User: The target is the HK97 gp10 family phage protein from Limosilactobacillus.

Target sequence: MPNEVKGNLDGMFEKMAKALSRKQRISVNKAGMKPYKEEFTKNFKESFREGKGESILETLSEHATTGGRVELGFSKKGKKAYLARFHNDGWIPRNQYGGPYKYHPNRVGNEKGLDDSGLPMVPGKHFWEKTNSDASLKEKIRAREIRKYHQILDEKVKGG

Starting binder: DDERRTIDLGDGQSVTFSDRELDELEAEVERLARRSPRGAWYIRRRLSRFRRFRRRFRSGSMSPASGAAFAVAIADLLFLVAALR

Advisor: All structures and outcomes here come from comparing computed models of the interface, not from measurements.

User: In the first round, do the binder changes D11T and D76G weaken or strengthen binding?

Advisor: They weaken predicted binding. In the parent, loop residue D11 forms a salt bridge with target K156, and D76 in helix 3 hydrogen-bonds to target H150. The variant cannot be placed reliably, so the cause is uncertain, but both carboxylates are gone and glycine may loosen the helix. The starting design remains the parent.

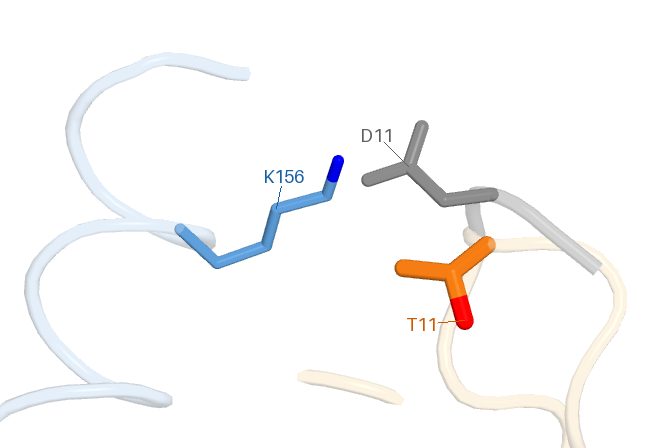
D11T beside target K156, with the old side chain gray, the new one orange and the target residue blue. Throughout, dashed lines are the polar contacts of just the one model drawn; a bond that most other predictions lack is treated as absent in the text.

User: Do S14W and A71F make a better or a worse binder?

Advisor: A worse one, by prediction. W14 in strand 2 finds no lasting contact. In helix 3, A71 touches target L153, while F71 also reaches A19 and Y149. The binder shifts, and its V15, F17 and I74 all lose target M16, suggesting that the ring displaces useful packing.

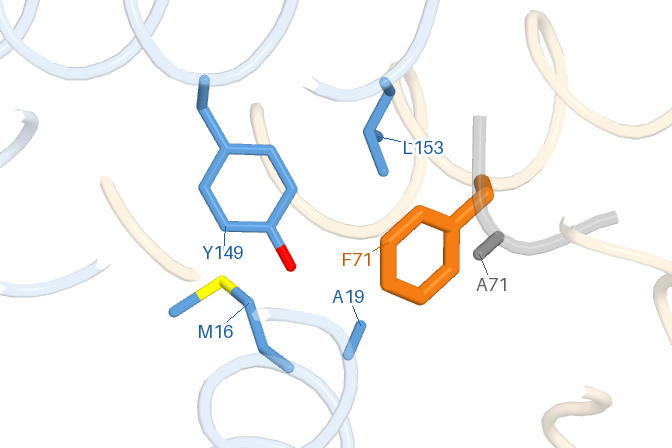
A71F with target M16, A19, Y149 and L153.

User: True or false: relative to the parent, L9Y and A75E would favor binding.

Advisor: False; predicted binding is about the same. Both original side chains only graze the target. Y9 in strand 1 now meets target A19, L153 and K156, and E75 in helix 3 meets target M16, I146 and Y149. But the binder shifts and loses other contacts, including its Q13 hydrogen bond to target Q24, which may cancel the gains. The parent stays.

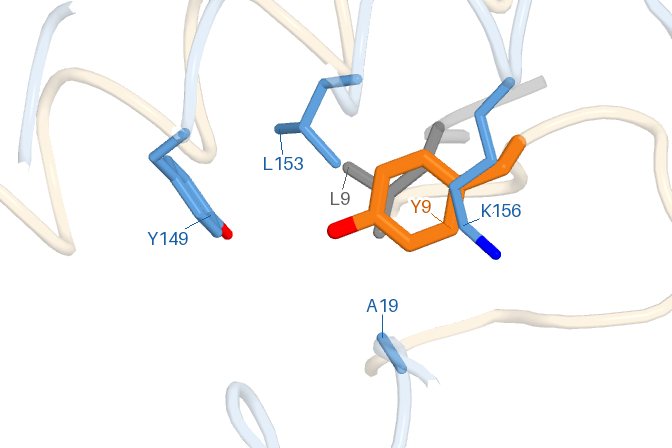
L9Y with target A19, Y149, L153 and K156, the old binder overlaid on the new pose.

User: Do L80I and A82I make the association less stable?

Advisor: No, the modelled association becomes more stable, and this becomes the parent. Both sit in helix 3. Position 80 has no steady contact before or after, while position 82 trades target A143 for R142. Isoleucine may fill that space better than alanine, though neither change is tested alone.

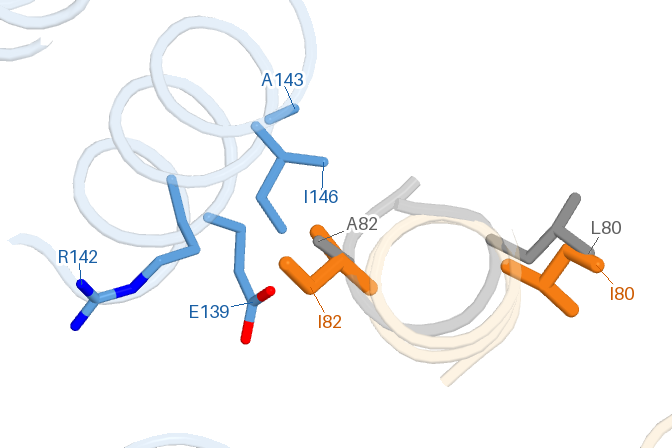
A82I and L80I with target E139, R142, A143 and I146.

User: Is the variant with L25W and L78Y an upgrade or a downgrade?

Advisor: A predicted downgrade. Position 25 in helix 1 keeps target L9 and M12. In helix 3, Y78 keeps target L9 and adds F13, I146 and a hydrogen bond to D10. However, binder E21 loses target M12 and binder E24 loses target N8, so the larger rings may disturb helix 1.

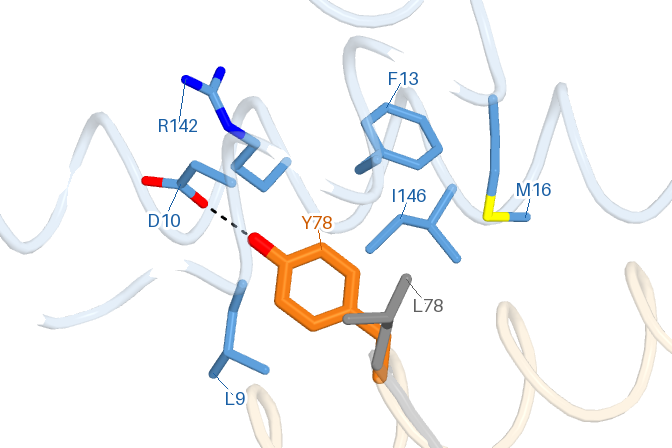
L78Y with target L9, D10, F13 and I146.

User: Do S36N and V72A weaken or strengthen binding?

Advisor: They strengthen predicted binding, and both carry forward. Loop position 36 makes no persistent contact either way, and A72 in helix 3 rests on target H150 and L153 just as valine does. An unfavorable pairing of binder R4 with target K15 disappears, but the contacts at the changed positions do not explain the gain.

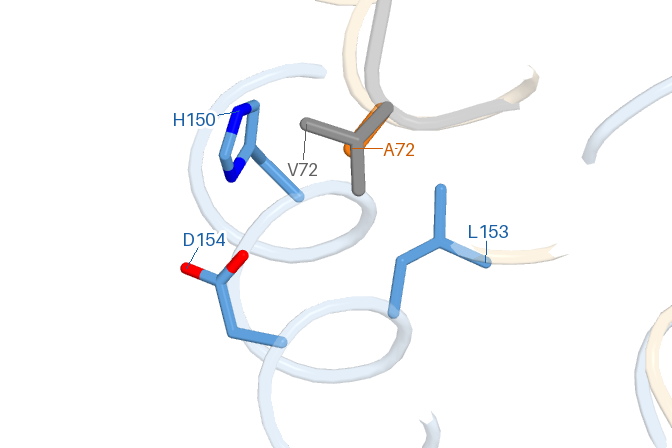
V72A with target H150, L153 and D154.

User: Is the binder better or worse with V15L and A71L?

Advisor: Neither; it is predicted to be comparable, so the parent stays. L15 in strand 2 adds target A19 to K15 and M16, while binder L71 adds target M16 and Y149 to L153. Losses elsewhere, such as binder L25 leaving target M12, may offset the extra packing.

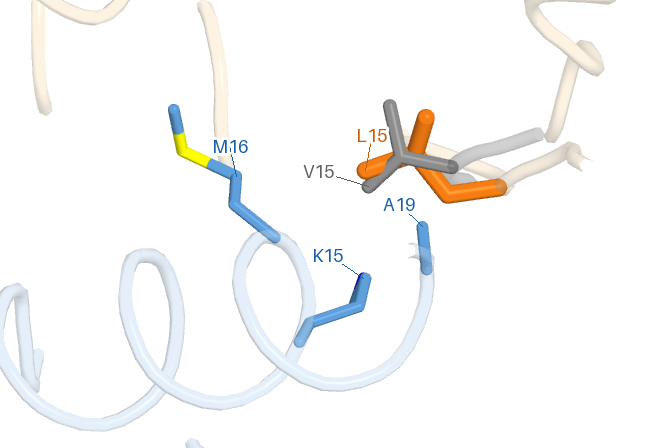
V15L with target K15, M16 and A19.

User: True or false: L9Y with F17R would favor binding.

Advisor: False; the pair is predicted to disfavor it strongly. F17 in strand 2 lies against target M12, K15 and M16, and binder L9 against target K156. The variant docks differently: R17 forms a salt bridge with target D154, Y9 meets target I146 and R147, and both hydrogen-bond to target H150. A charge probably suits the methionine patch poorly.

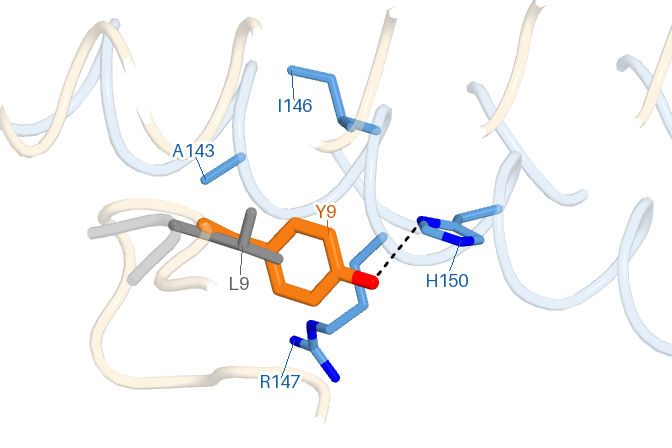
L9Y with target I146, R147 and H150, the old binder overlaid on the new pose.

User: Do F17W and A68Y make the association less stable?

Advisor: Yes, far less stable in the model. The parent has F17 on the target's methionines and A68, in helix 3, on target K156. The larger rings may not fit, but no dependable arrangement emerges to show whether either is responsible.

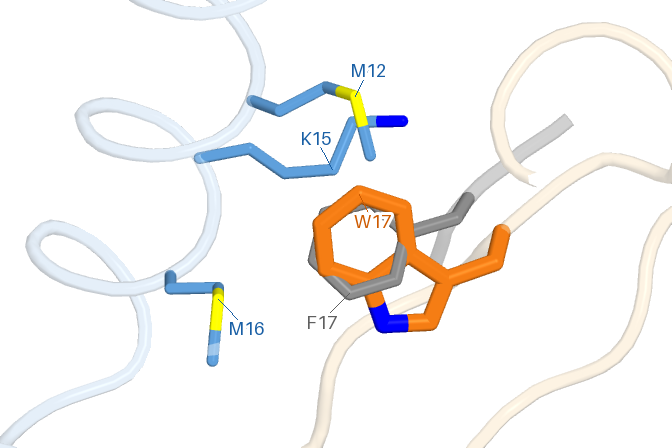
F17W with target M12, K15 and M16.

User: Is Q13R with A72H an upgrade or a downgrade?

Advisor: A large predicted downgrade. Q13 in strand 2 hydrogen-bonds to target Q24 and K156, whereas R13 lies along target A19, L20 and S21, bonding to the L20 backbone. H72 keeps target H150 and L153 and adds a hydrogen bond to D154. Crowding at 72, or a positive charge near target K156, might be costly, but the contacts do not settle it.

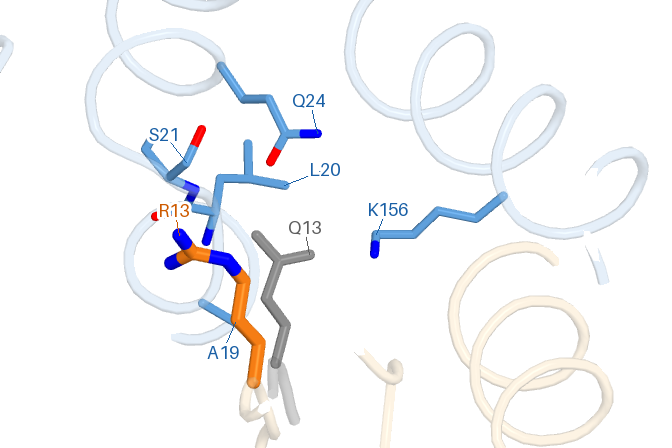
Q13R with target A19, L20, S21, Q24 and K156.

User: Do F17K and I82S weaken or strengthen binding?

Advisor: They greatly weaken predicted binding. In the parent, F17 covers target M12, K15 and M16, and I82 leans on target E139 and R142. The variant has no trustworthy placement, plausibly because two hydrophobic contact points turn polar at once.

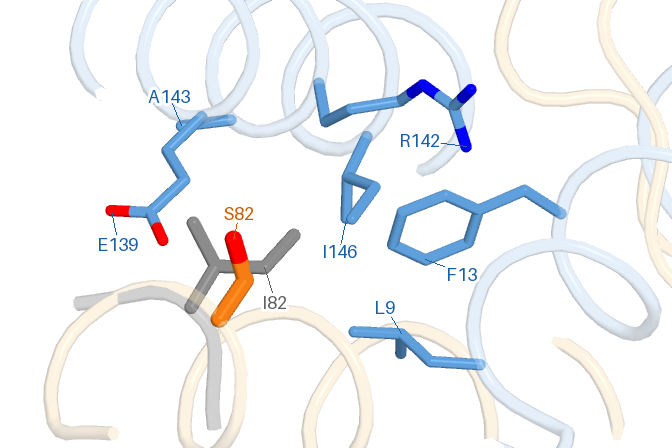
I82S with target L9, E139, R142 and A143, the variant overlaid on the parent's pose.

User: Do A68I and L78M give a better or a worse binder?

Advisor: A better one, by prediction, and it becomes the parent. I68 extends from target K156 to L153 and V157. M78 keeps target L9, M12 and F13 and adds M16. Isoleucine offers more nonpolar surface, and flexible methionine may follow the hydrophobic patch more closely; either or both could help.

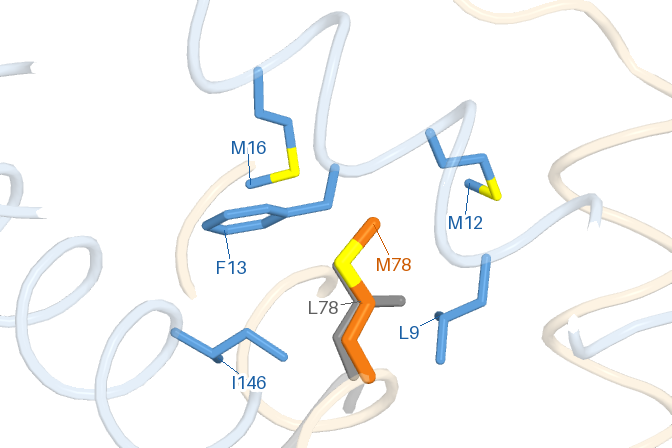
L78M with target L9, M12, F13 and M16.

User: True or false: F17V and E21D would favor binding.

Advisor: False; computed binding hardly changes, and the parent stays. V17 gives up most of the ring's packing and only brushes target M12. In helix 1, D21 keeps target M12 and the K15 salt bridge, adding a hydrogen bond to N8. Binder L22 and I74 pick up target M12 and M16 respectively, perhaps compensating.

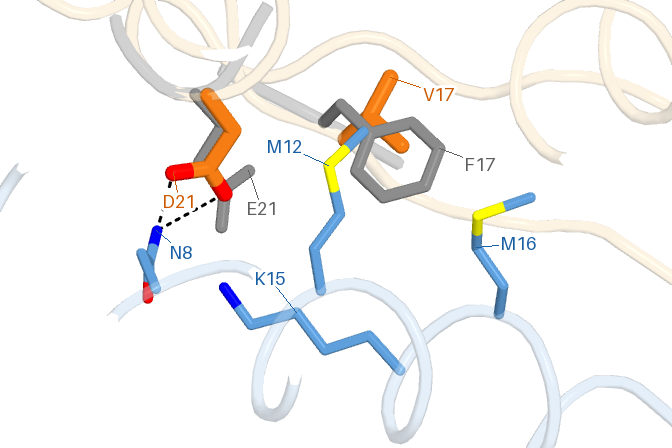
E21D and F17V with target N8, M12, K15 and M16.

User: Do M78A and I82L make the association less stable?

Advisor: Yes, it is predicted to be much less stable. M78 contacts target L9, M12, F13 and M16, whereas A78 scarcely reaches target L9 and I146. L82 keeps target L9 and R142 but swaps E139 and A143 for I146. An unfilled hydrophobic patch is a likely cause, though I82L may contribute.

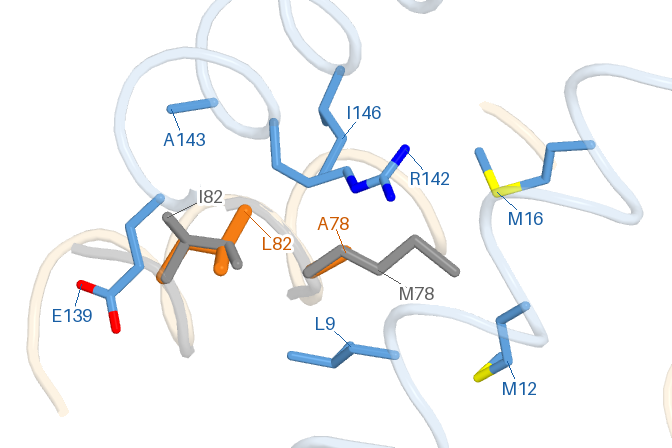
I82L and M78A with target L9, M12, M16, R142 and I146.

User: Is Q13Y with A71T an upgrade or a downgrade?

Advisor: Neither; the prediction is a sideways move, so neither change is kept. Y13 trades hydrogen bonds with target Q24 and K156 for packing that extends from A19 to L20 and S21. T71 keeps target L153 and adds Y149, while binder D11 loses its salt bridge. Gains and losses appear to balance.

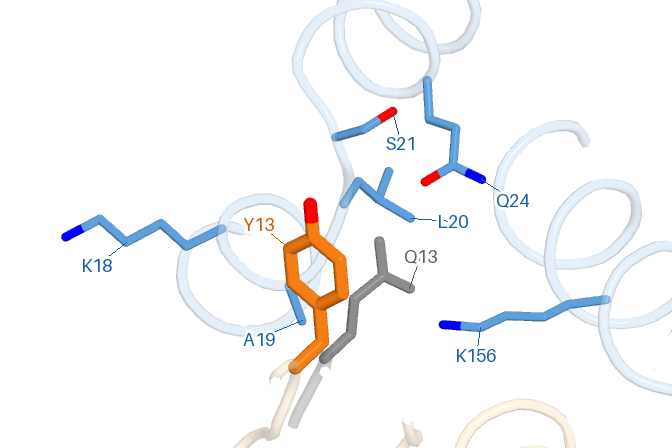
Q13Y with target A19, L20, S21, Q24 and K156.

User: Which design comes out best, and what does this target want?

Advisor: The best carries S36N, A68I, V72A, L78M, L80I and A82I, and is predicted to bind far better than the start, with a confidently modelled interface.

Final binder: DDERRTIDLGDGQSVTFSDRELDELEAEVERLARRNPRGAWYIRRRLSRFRRFRRRFRSGSMSPASGIAFAAAIADLMFIVIALR

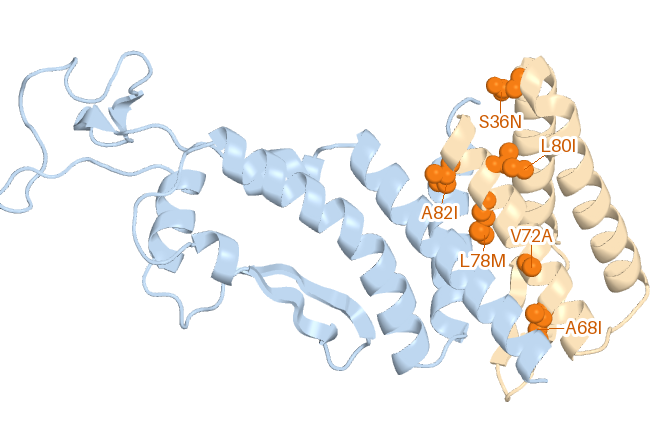
The final complex, with the target pale blue, the binder pale orange and the changed side chains as orange spheres.

The predictions favor nonpolar, nonaromatic side chains at several helix 3 positions: methionine at 78 against target L9, M12, F13 and M16; isoleucine at 82 by target R142; isoleucine at 68 by target L153, K156 and V157; and a small alanine at 72 by target H150. Binder position 17 suits phenylalanine over the target's methionines, though valine is tolerated alongside E21D. Around this core, the best design keeps polar links from binder D11 and Q13 to target K156, binder E21 to target K15, and binder D76 to target H150.

They disfavor a positive charge or tryptophan at 17, aromatic rings at 68, 71, 72 or 78, alanine at 78, serine or leucine at 82, and removing D11 and D76 together. Every change comes paired with another, so these single-position preferences are inferences. Extra contacts alone do not ensure better predicted binding, especially when they displace existing ones.